An arginine on a helix near the C-terminus of bacterial very short patch repair endonuclease, a DNA repair enzyme, anchored one side of the site this nanobody faced. All the structures and binding outcomes here were predicted by computer, and none came from an experiment. Residues are numbered sequentially along each chain, without an antibody scheme.

Target: MDIFTPEKRSELMRKVKTSSTGPEVKLRRLLRVAGIRGYRIKNNLPGRPDVVFPKRKVAIFVDGCFWHGCPVCNKKPKTNAEFWRRKIKENRQRDARVDELLARQGWSVVRIWEHELKKAPQEAVARVIRALEGRSGL

Starting nanobody: QVQLQESGGGLVQAGGSLRLSCAVSGIPFKKYNFYWYRQAPGKQRELVAIITKRGYPIYADSAKGRFTISRDNTKNTVYLQMDNLKPEDTAVYYCNAFYRREEYWGQGTQVTVSS

Co-folded model of the target and the binder:
Amino acid sequence: MDIFTPEKRSELMRKVKTSSTGPEVKLRRLLRVAGIRGYRIKNNLPGRPDVVFPKRKVAIFVDGCFWHGCPVCNKKPKTNAEFWRRKIKENRQRDARVDELLARQGWSVVRIWEHELKKAPQEAVARVIRALEGRSGL
Amino acid sequence: QVQLQESGGGLVQAGGSLRLSCAVSGIPFKKYNFYWYRQAPGKQRELVAIITKRGYPIYADSAKGRFTISRDNTKNTVYLQMDNLKPEDTAVYYCNAFYRREEYWGQGTQVTVSS
């Protein structure tokens, strides 16, 4: 039985995302420790990436594993499964459109799952470094 | 032409140490980051460590506390000191770099850790 109101459910999802935004803070800390400079966390780009490097045109998203449908975590909702399945599908379609929009504007996009930052944080940093060096796509 | 040439691999008993070297030519060495990767049989190539152009080391969890990456800008050489080696460290180790948006790999050096 789903005992949550729509507002309560939205609040819980924000709390889960806020608790999961620890990975975003962790990413920024890792970048700082690595001496990587020239990024901003505020921007008006499509999709509002979590970290951007304007000079190199690299945009980084930290994707919540539940919210964006992480195939590795594969968590299924306990209630309202069809609603959430459709919502996750919509999020993934929006992510793809955002990636295309950014690419057309000359941006390289790096999407990092929350679990990747938890389990393999240095490899996530390595992906950022490699993107800054222009490896992606060319 | 760009060349990355690894050396220093070999057979070592568990608990032992090896120092890998990557001699680099054809790149303005001081201006670039360098990477060590490894690949065990039947597994995907995985990051071991990065040494940034500013000399900052970054390690994969498997390497933390046991491996040390460094660079010598006068010899254009990257090092990987591997201590307290374990059989699961057995792999071909590759030096890697990006230059002018192209990725370069060395031929690899075999590290074998006997139990």

That arginine, Arg130, began with a salt bridge to the binder's Glu103 and hydrogen bonds to its Tyr37 and Asn96. One helical turn along, the target's Glu133 hydrogen-bonded to Asn33 and Tyr35 of CDR1, while CDR2 covered the target's Val33, Ala34, Gln122 and Ala126. Below, changed residues are always the binder's, and the residues they touched are the target's.

The first candidate changed Asn33 to Trp, Tyr35 to Asn, Phe98 to Met and Glu103 to Asp. All the old residues had touched Arg130, Glu133 or both. Computed binding went down sharply, and no reliable complex emerged. Disturbing so many partners of the charged pair at once was probably too much.

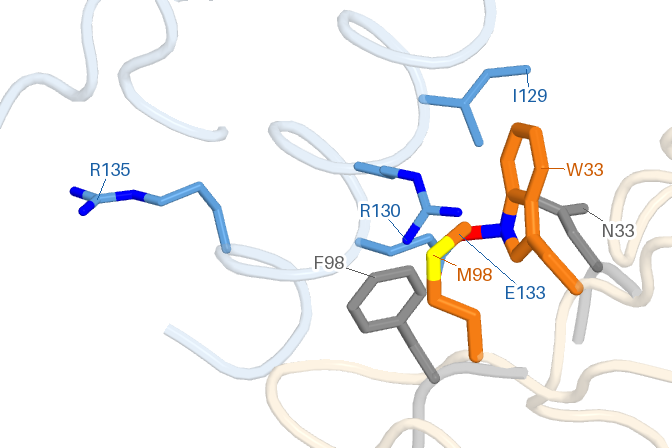
Phe98 to Met and Asn33 to Trp near the target's Arg130 and Glu133, with old side chains gray, new ones orange and target residues blue. Only one of the repeated predictions is pictured each time, with dashes for its possible hydrogen bonds; some don't hold up in repeat predictions, and the text doesn't count them.

Again from the start, Tyr35 went to Phe, Arg54 to Ser, Tyr56 to Leu and Phe98 to Leu. Besides the contacts of Tyr35 and Phe98 with the charged pair, Arg54 had bonded to the backbone of Gly35, close to the like-charged Arg37, and Tyr56 had rested on Val33 and Ala34. Computed binding held about level, so the starting design stayed. In a shifted pose, Phe35 met Ala126, Ser54 lost touch, Leu56 kept Ala34 and Leu98 kept the charged pair. New CDR3 backbone bonds to Glu133 may have offset the losses.

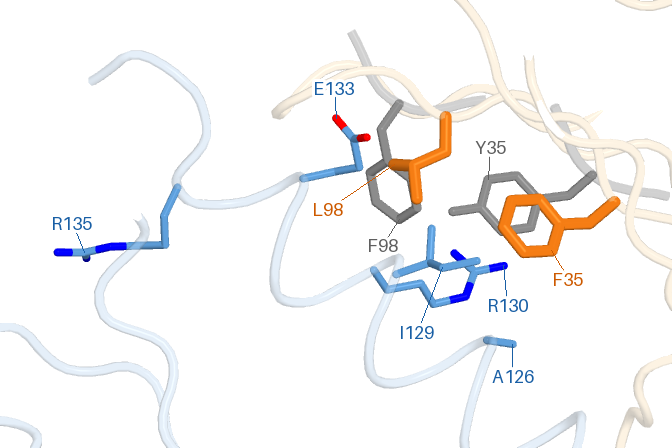
Phe98 to Leu and Tyr35 to Phe beside Ala126, Arg130 and Glu133.

Next came Ile58 to Gln, Tyr59 to Thr and Arg101 to Tyr. Ile58 had leaned on Gln122, Tyr59 had grazed it, and Arg101 had brushed Ser136 and Leu138. Computed binding went up, making this the best design so far. Gln58 hydrogen-bonded to the backbone of Leu30 and lay against Ala34 and Gln122, Tyr101 covered Gly134 and Arg135, and framework Leu47 reached Gln122 and Glu123. The wider footprint likely outweighed losing Asn33's bond to Glu133.

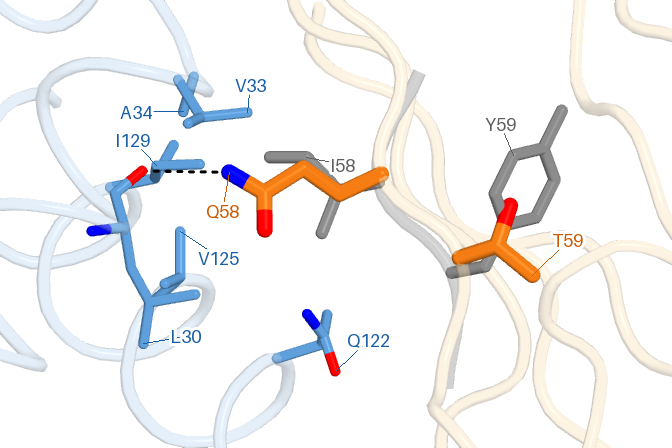
Ile58 to Gln and Tyr59 to Thr near Leu30, Ala34 and Gln122.

On that design, Gln58 went to Phe, Phe98 to Met, Arg100 to Leu and Tyr101 to Gln. Gln58 had held the Leu30 backbone, and the three CDR3 residues had lined the stretch from Arg130 to Arg135. The result was a steep drop in computed binding, with no trustworthy pose. Phenylalanine cannot make glutamine's side-chain hydrogen bond and may have been too bulky, but the CDR3 changes could equally have been responsible.

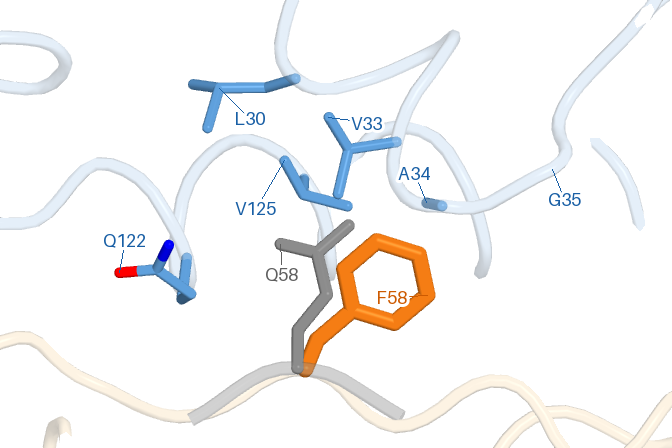
Gln58 to Phe, laid onto the earlier pose, near Leu30, Ala34 and Gln122.

Another candidate paired Pro57 to Thr with Gln58 to Ile. The proline had no lasting contact, whereas the glutamine had touched Leu30, Ala34 and Gln122. Computed binding went up, and both changes were kept. Ile58 sat against Val33, Ala34 and Gln122, and Thr57 skimmed Val33. Asn33 regained its bond to Glu133, though Lys53 and Arg100 lost bonds there. Since the start also had Ile58, removing the rigid proline may have let it seat better on this largely nonpolar patch.

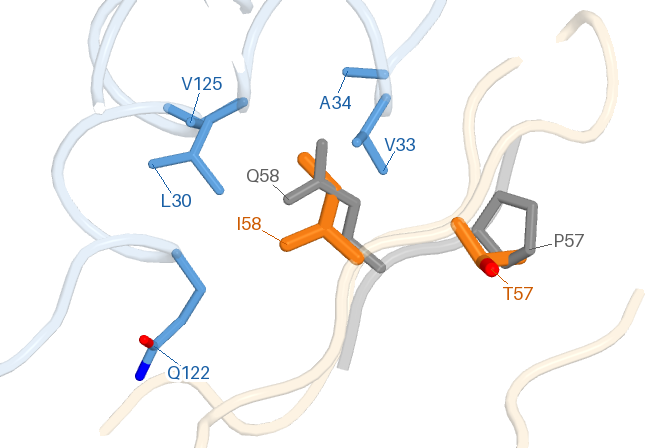
Gln58 to Ile and Pro57 to Thr beside Val33, Ala34 and Gln122.

Then Tyr56, which lay on Ala34 and Gly35, was changed to Gly. Up went computed binding, and the glycine was carried forward. It hardly touched the target, but the binder's Thr52 now contacted Ala34 and bonded to its backbone, and Ile50 reached Val125. Glycine's small size and backbone freedom probably let its CDR2 neighbours settle closer.

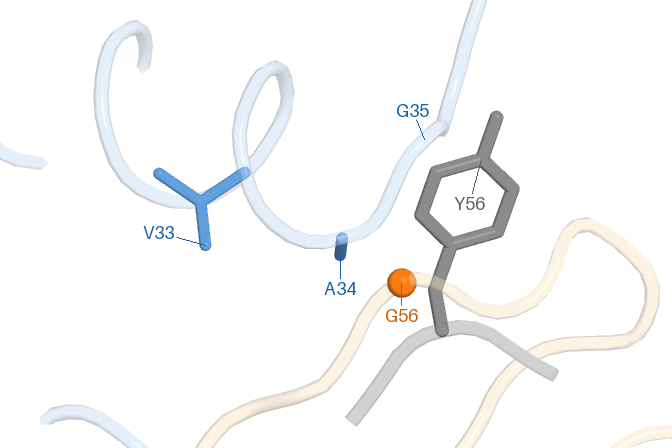
Tyr56 to Gly next to Val33, Ala34 and Gly35.

The following candidate combined Lys31 to Arg, Gly56 to Ser, Ile58 to Thr and Glu103 to Gln. Lys31 and Gly56 had only faint contacts, Ile58 had nestled among Leu30, Val33, Ala34 and Gln122, and Glu103 had paired with Arg130. Computed binding went down a long way, leaving no dependable pose. Plausible causes included making the CDR2 face more polar and removing the charge opposite Arg130.

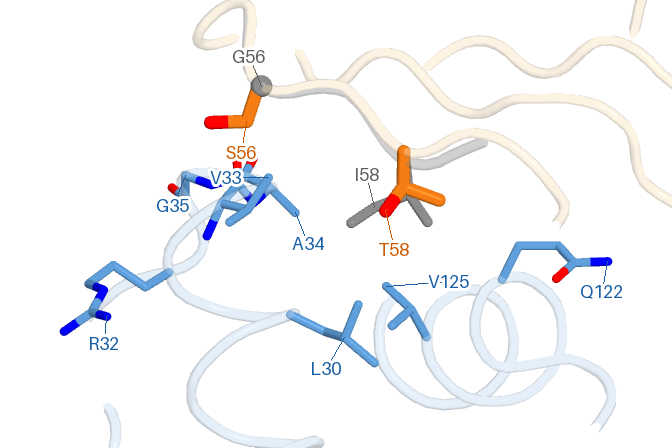
Ile58 to Thr and Gly56 to Ser, laid onto the earlier pose, near Leu30, Val33 and Ala34.

Lys31 to Ile, Ile50 to Pro, Thr52 to Trp and Phe98 to Arg were tried together. Lys31 had brushed Leu138, Ile50 had covered Val125, Ala126 and Ile129, Thr52 had bonded to Ala34, and Phe98 had rested on Arg130. Computed binding went down heavily. The pose moved, with Trp52 on Ala34, Val125 and Ile129 but without the hydrogen bond. Pro50 only grazed Gln122, and Arg98 put a positive charge against Arg130. Any of these could have hurt.

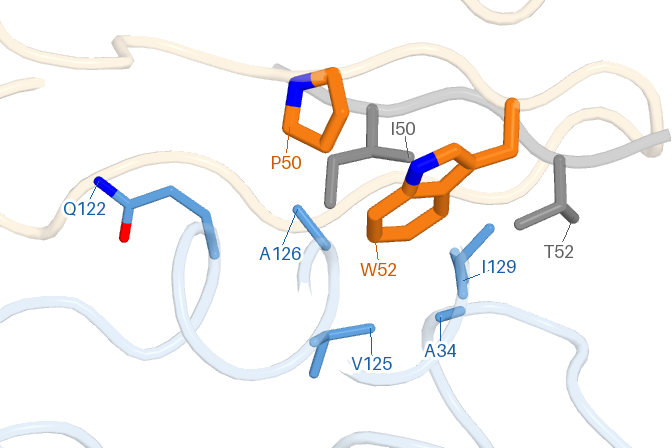
Thr52 to Trp and Ile50 to Pro near Ala34, Val125 and Ile129.

The next set was Thr59 to Tyr, Phe98 to Leu, Tyr99 to His and Tyr101 to Arg. Thr59 had skimmed Gln122, Phe98 had lain on Arg130, Tyr99 had no regular partner, and Tyr101 had touched Gly134. Computed binding went up, and this became the best design so far. Leu98 lay on Glu133, Arg101 bonded to the backbone of Gly134, and Lys53 recovered its salt bridge to Glu133, while Tyr59 and His99 made only light contact. A better fit around the end of the helix may have outweighed losing the bond from the binder's Tyr37 to Arg130, though no change was tested alone.

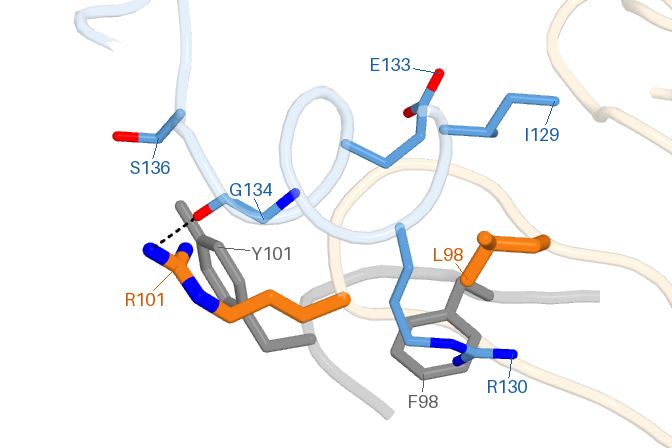
Tyr101 to Arg and Phe98 to Leu near Arg130, Glu133 and Gly134.

Tyr59, in slight contact with Pro121 and Gln122, was then changed to Ile. Computed binding barely moved, and the tyrosine stayed. Ile59 had no consistent contact, suggesting that this edge position contributed little.

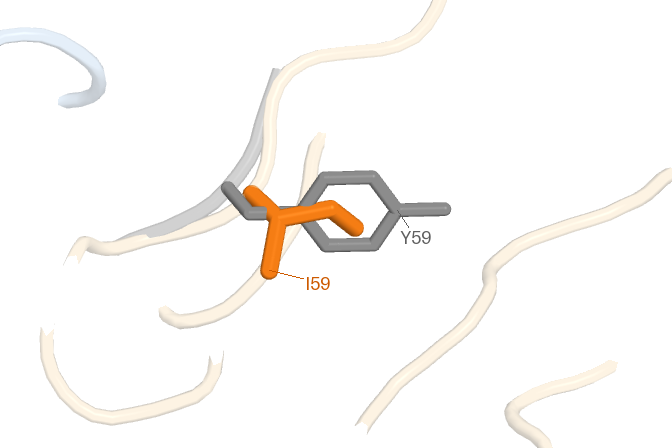
Tyr59 to Ile, with no target residue close enough to draw.

Thr57 to Ala came with Arg100 to Ser. The threonine had brushed Val33, and the arginine had bonded to Glu133 through its own backbone. Computed binding was essentially unchanged, and neither change was kept. Both contacts survived, as one would expect if they depended little on the side chains.

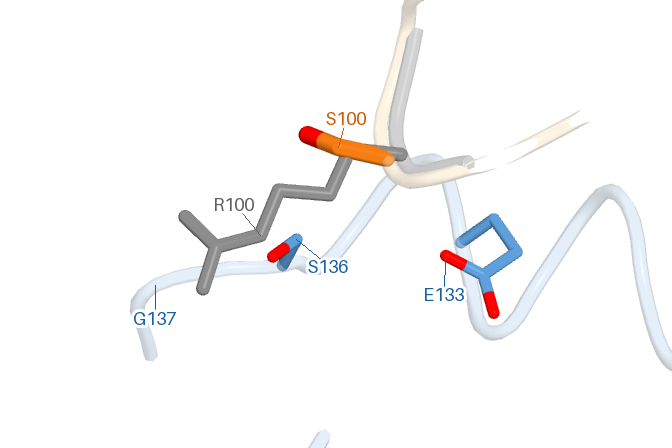
Arg100 to Ser near Glu133, Ser136 and Gly137.

Another candidate took Tyr59 to Ser and Leu98 to Lys, replacing a light contact with Pro121 and Gln122 and a firmer one with Glu133. Computed binding went down. Ser59 kept its light touch, but Lys98 found no stable partner, and Asn33 lost its bond to Glu133. Lysine was the likelier cause, perhaps because Arg130 nearby made a positive charge unwelcome.

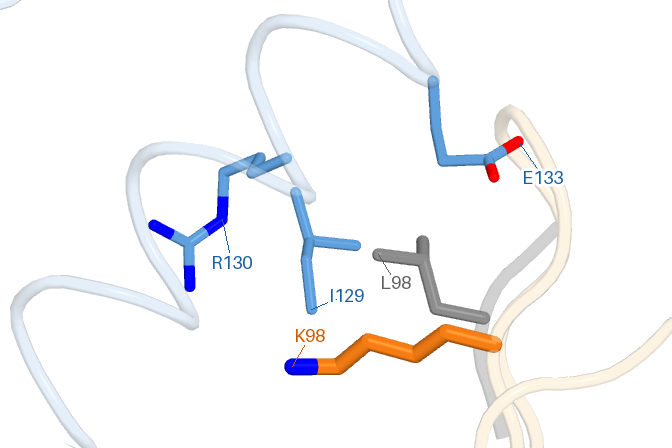
Leu98 to Lys near Ile129, Arg130 and Glu133.

Leu98 to Asp was tried with Arg100 to Lys, where both old residues had touched Glu133. Computed binding stayed roughly where it was, so the best design so far stood. Asp98 formed a salt bridge with Arg135 but sat near the like-charged Glu133, and Lys100 kept the backbone bond. Arg130 lost Glu103 and regained the binder's Tyr37. The gains and losses apparently cancelled.

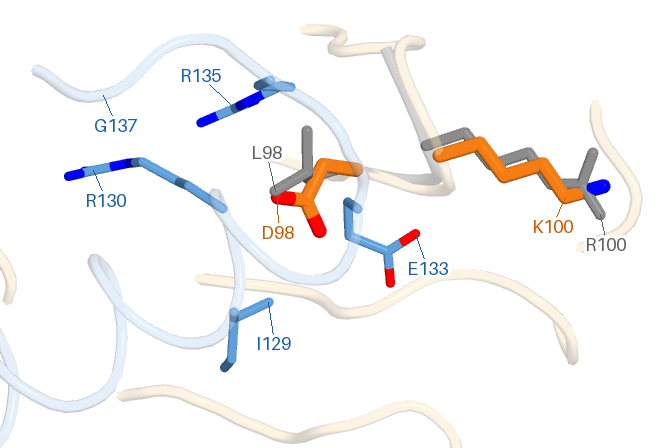
Leu98 to Asp and Arg100 to Lys near Arg130, Glu133 and Arg135.

Gly56, just brushing Val33 and Ala34, was changed to Gln on its own. Computed binding went down drastically, and no convincing pose remained. Size alone would not explain it, since tyrosine and leucine had fitted in earlier designs. Glutamine may have offered neither their nonpolar contact with Ala34 nor glycine's close approach.

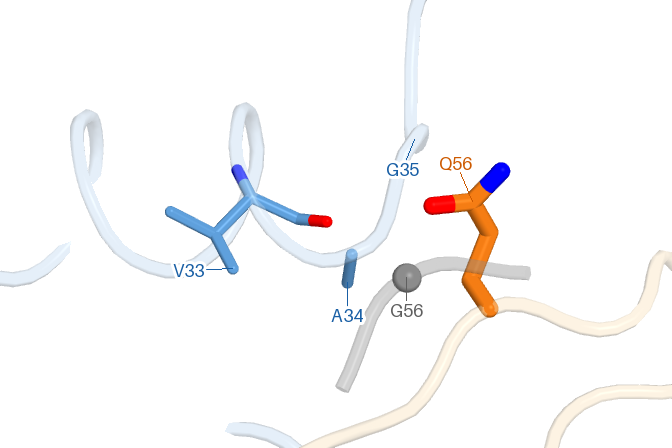
Gly56 to Gln beside Val33, Ala34 and Gly35.

Then came Gly56 to Ser, Leu98 to Lys and Arg101 to Lys. The old residues had grazed Val33 and Ala34, rested on Glu133 and bonded to Gly134, respectively. Down went computed binding, by a wide margin and without a credible complex. Lys98 had appeared in a milder decline, so Ser56 or Lys101 probably added to the damage.

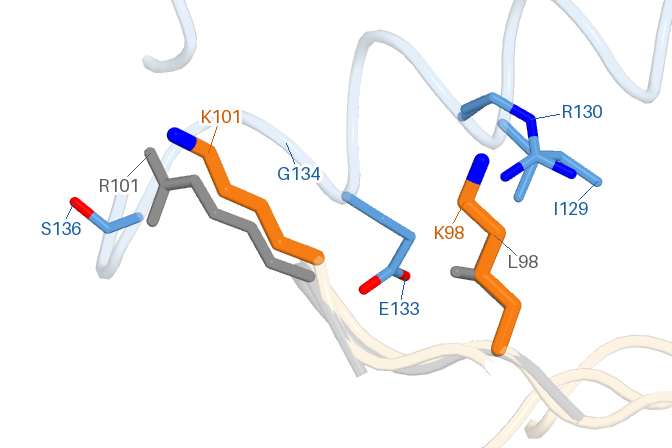
Leu98 to Lys and Arg101 to Lys, laid onto the earlier pose, near Arg130, Glu133 and Gly134.

Tyr35 to Arg, Ile50 to Leu, Ile58 to Trp and Arg100 to Glu made up another candidate. Tyr35 had skimmed Ala126 and Ile129, the isoleucines had covered the patch around Val125, and Arg100 had bonded to Glu133. Computed binding went down severely, and the pose could not be trusted. Tryptophan may have overfilled the patch, and the new charges risked repulsion from Arg130 and Glu133.

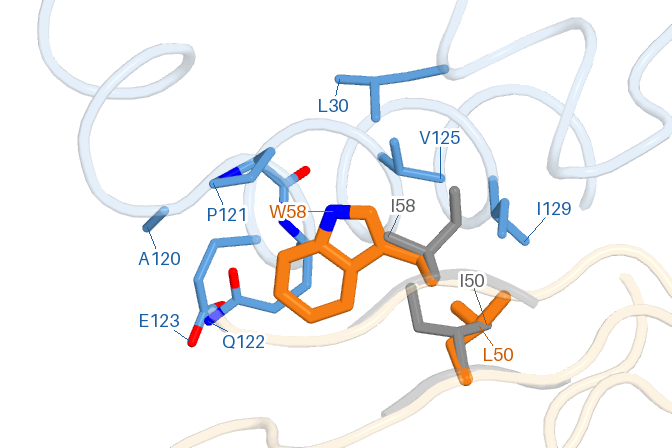
Ile58 to Trp and Ile50 to Leu, laid onto the earlier pose, near Leu30, Gln122 and Val125.

The best design overall came from the ninth candidate, with a confidently predicted interface and computed binding far above the start. Its net changes were Tyr56 to Gly, Pro57 to Thr, Phe98 to Leu and Tyr99 to His.

Final nanobody: QVQLQESGGGLVQAGGSLRLSCAVSGIPFKKYNFYWYRQAPGKQRELVAIITKRGGTIYADSAKGRFTISRDNTKNTVYLQMDNLKPEDTAVYYCNALHRREEYWGQGTQVTVSS

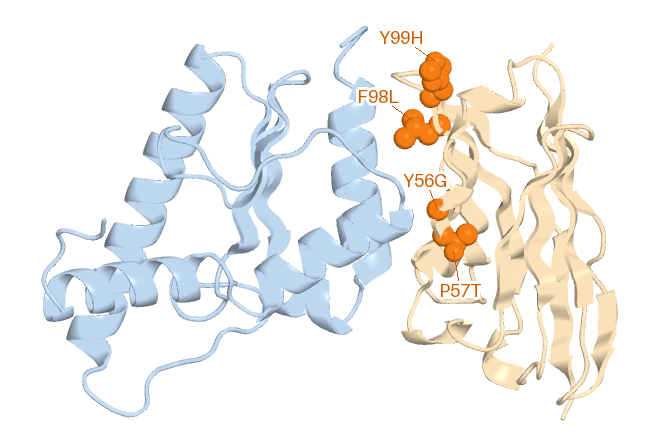
The final complex, with the target pale blue, the binder pale orange and side chains that differ from the start as orange spheres.

For this target, the predictions favored medium-sized nonpolar side chains, the binder's Ile50 and Ile58, on the patch formed by the target's Leu30, Val33, Ala34, Val125 and Ala126 beside Gln122. Gly56 had the clearest individual support and seemed to let Thr52 bond to the target's Ala34, while framework Leu47 held Gln122 and Glu123. On the charged side, they favored the acidic Glu103 opposite the target's Arg130, the polar Asn33, basic Lys53 and nonpolar Leu98 around its Glu133, and Arg101 bonding to its Gly134. Binder positions 57, 59 and 100 tolerated some variation. The things to avoid were a polar side chain at 56 and, less certainly because they came with other changes, an aromatic ring at 58, proline at 50, tryptophan at 52 and a positive charge at 98.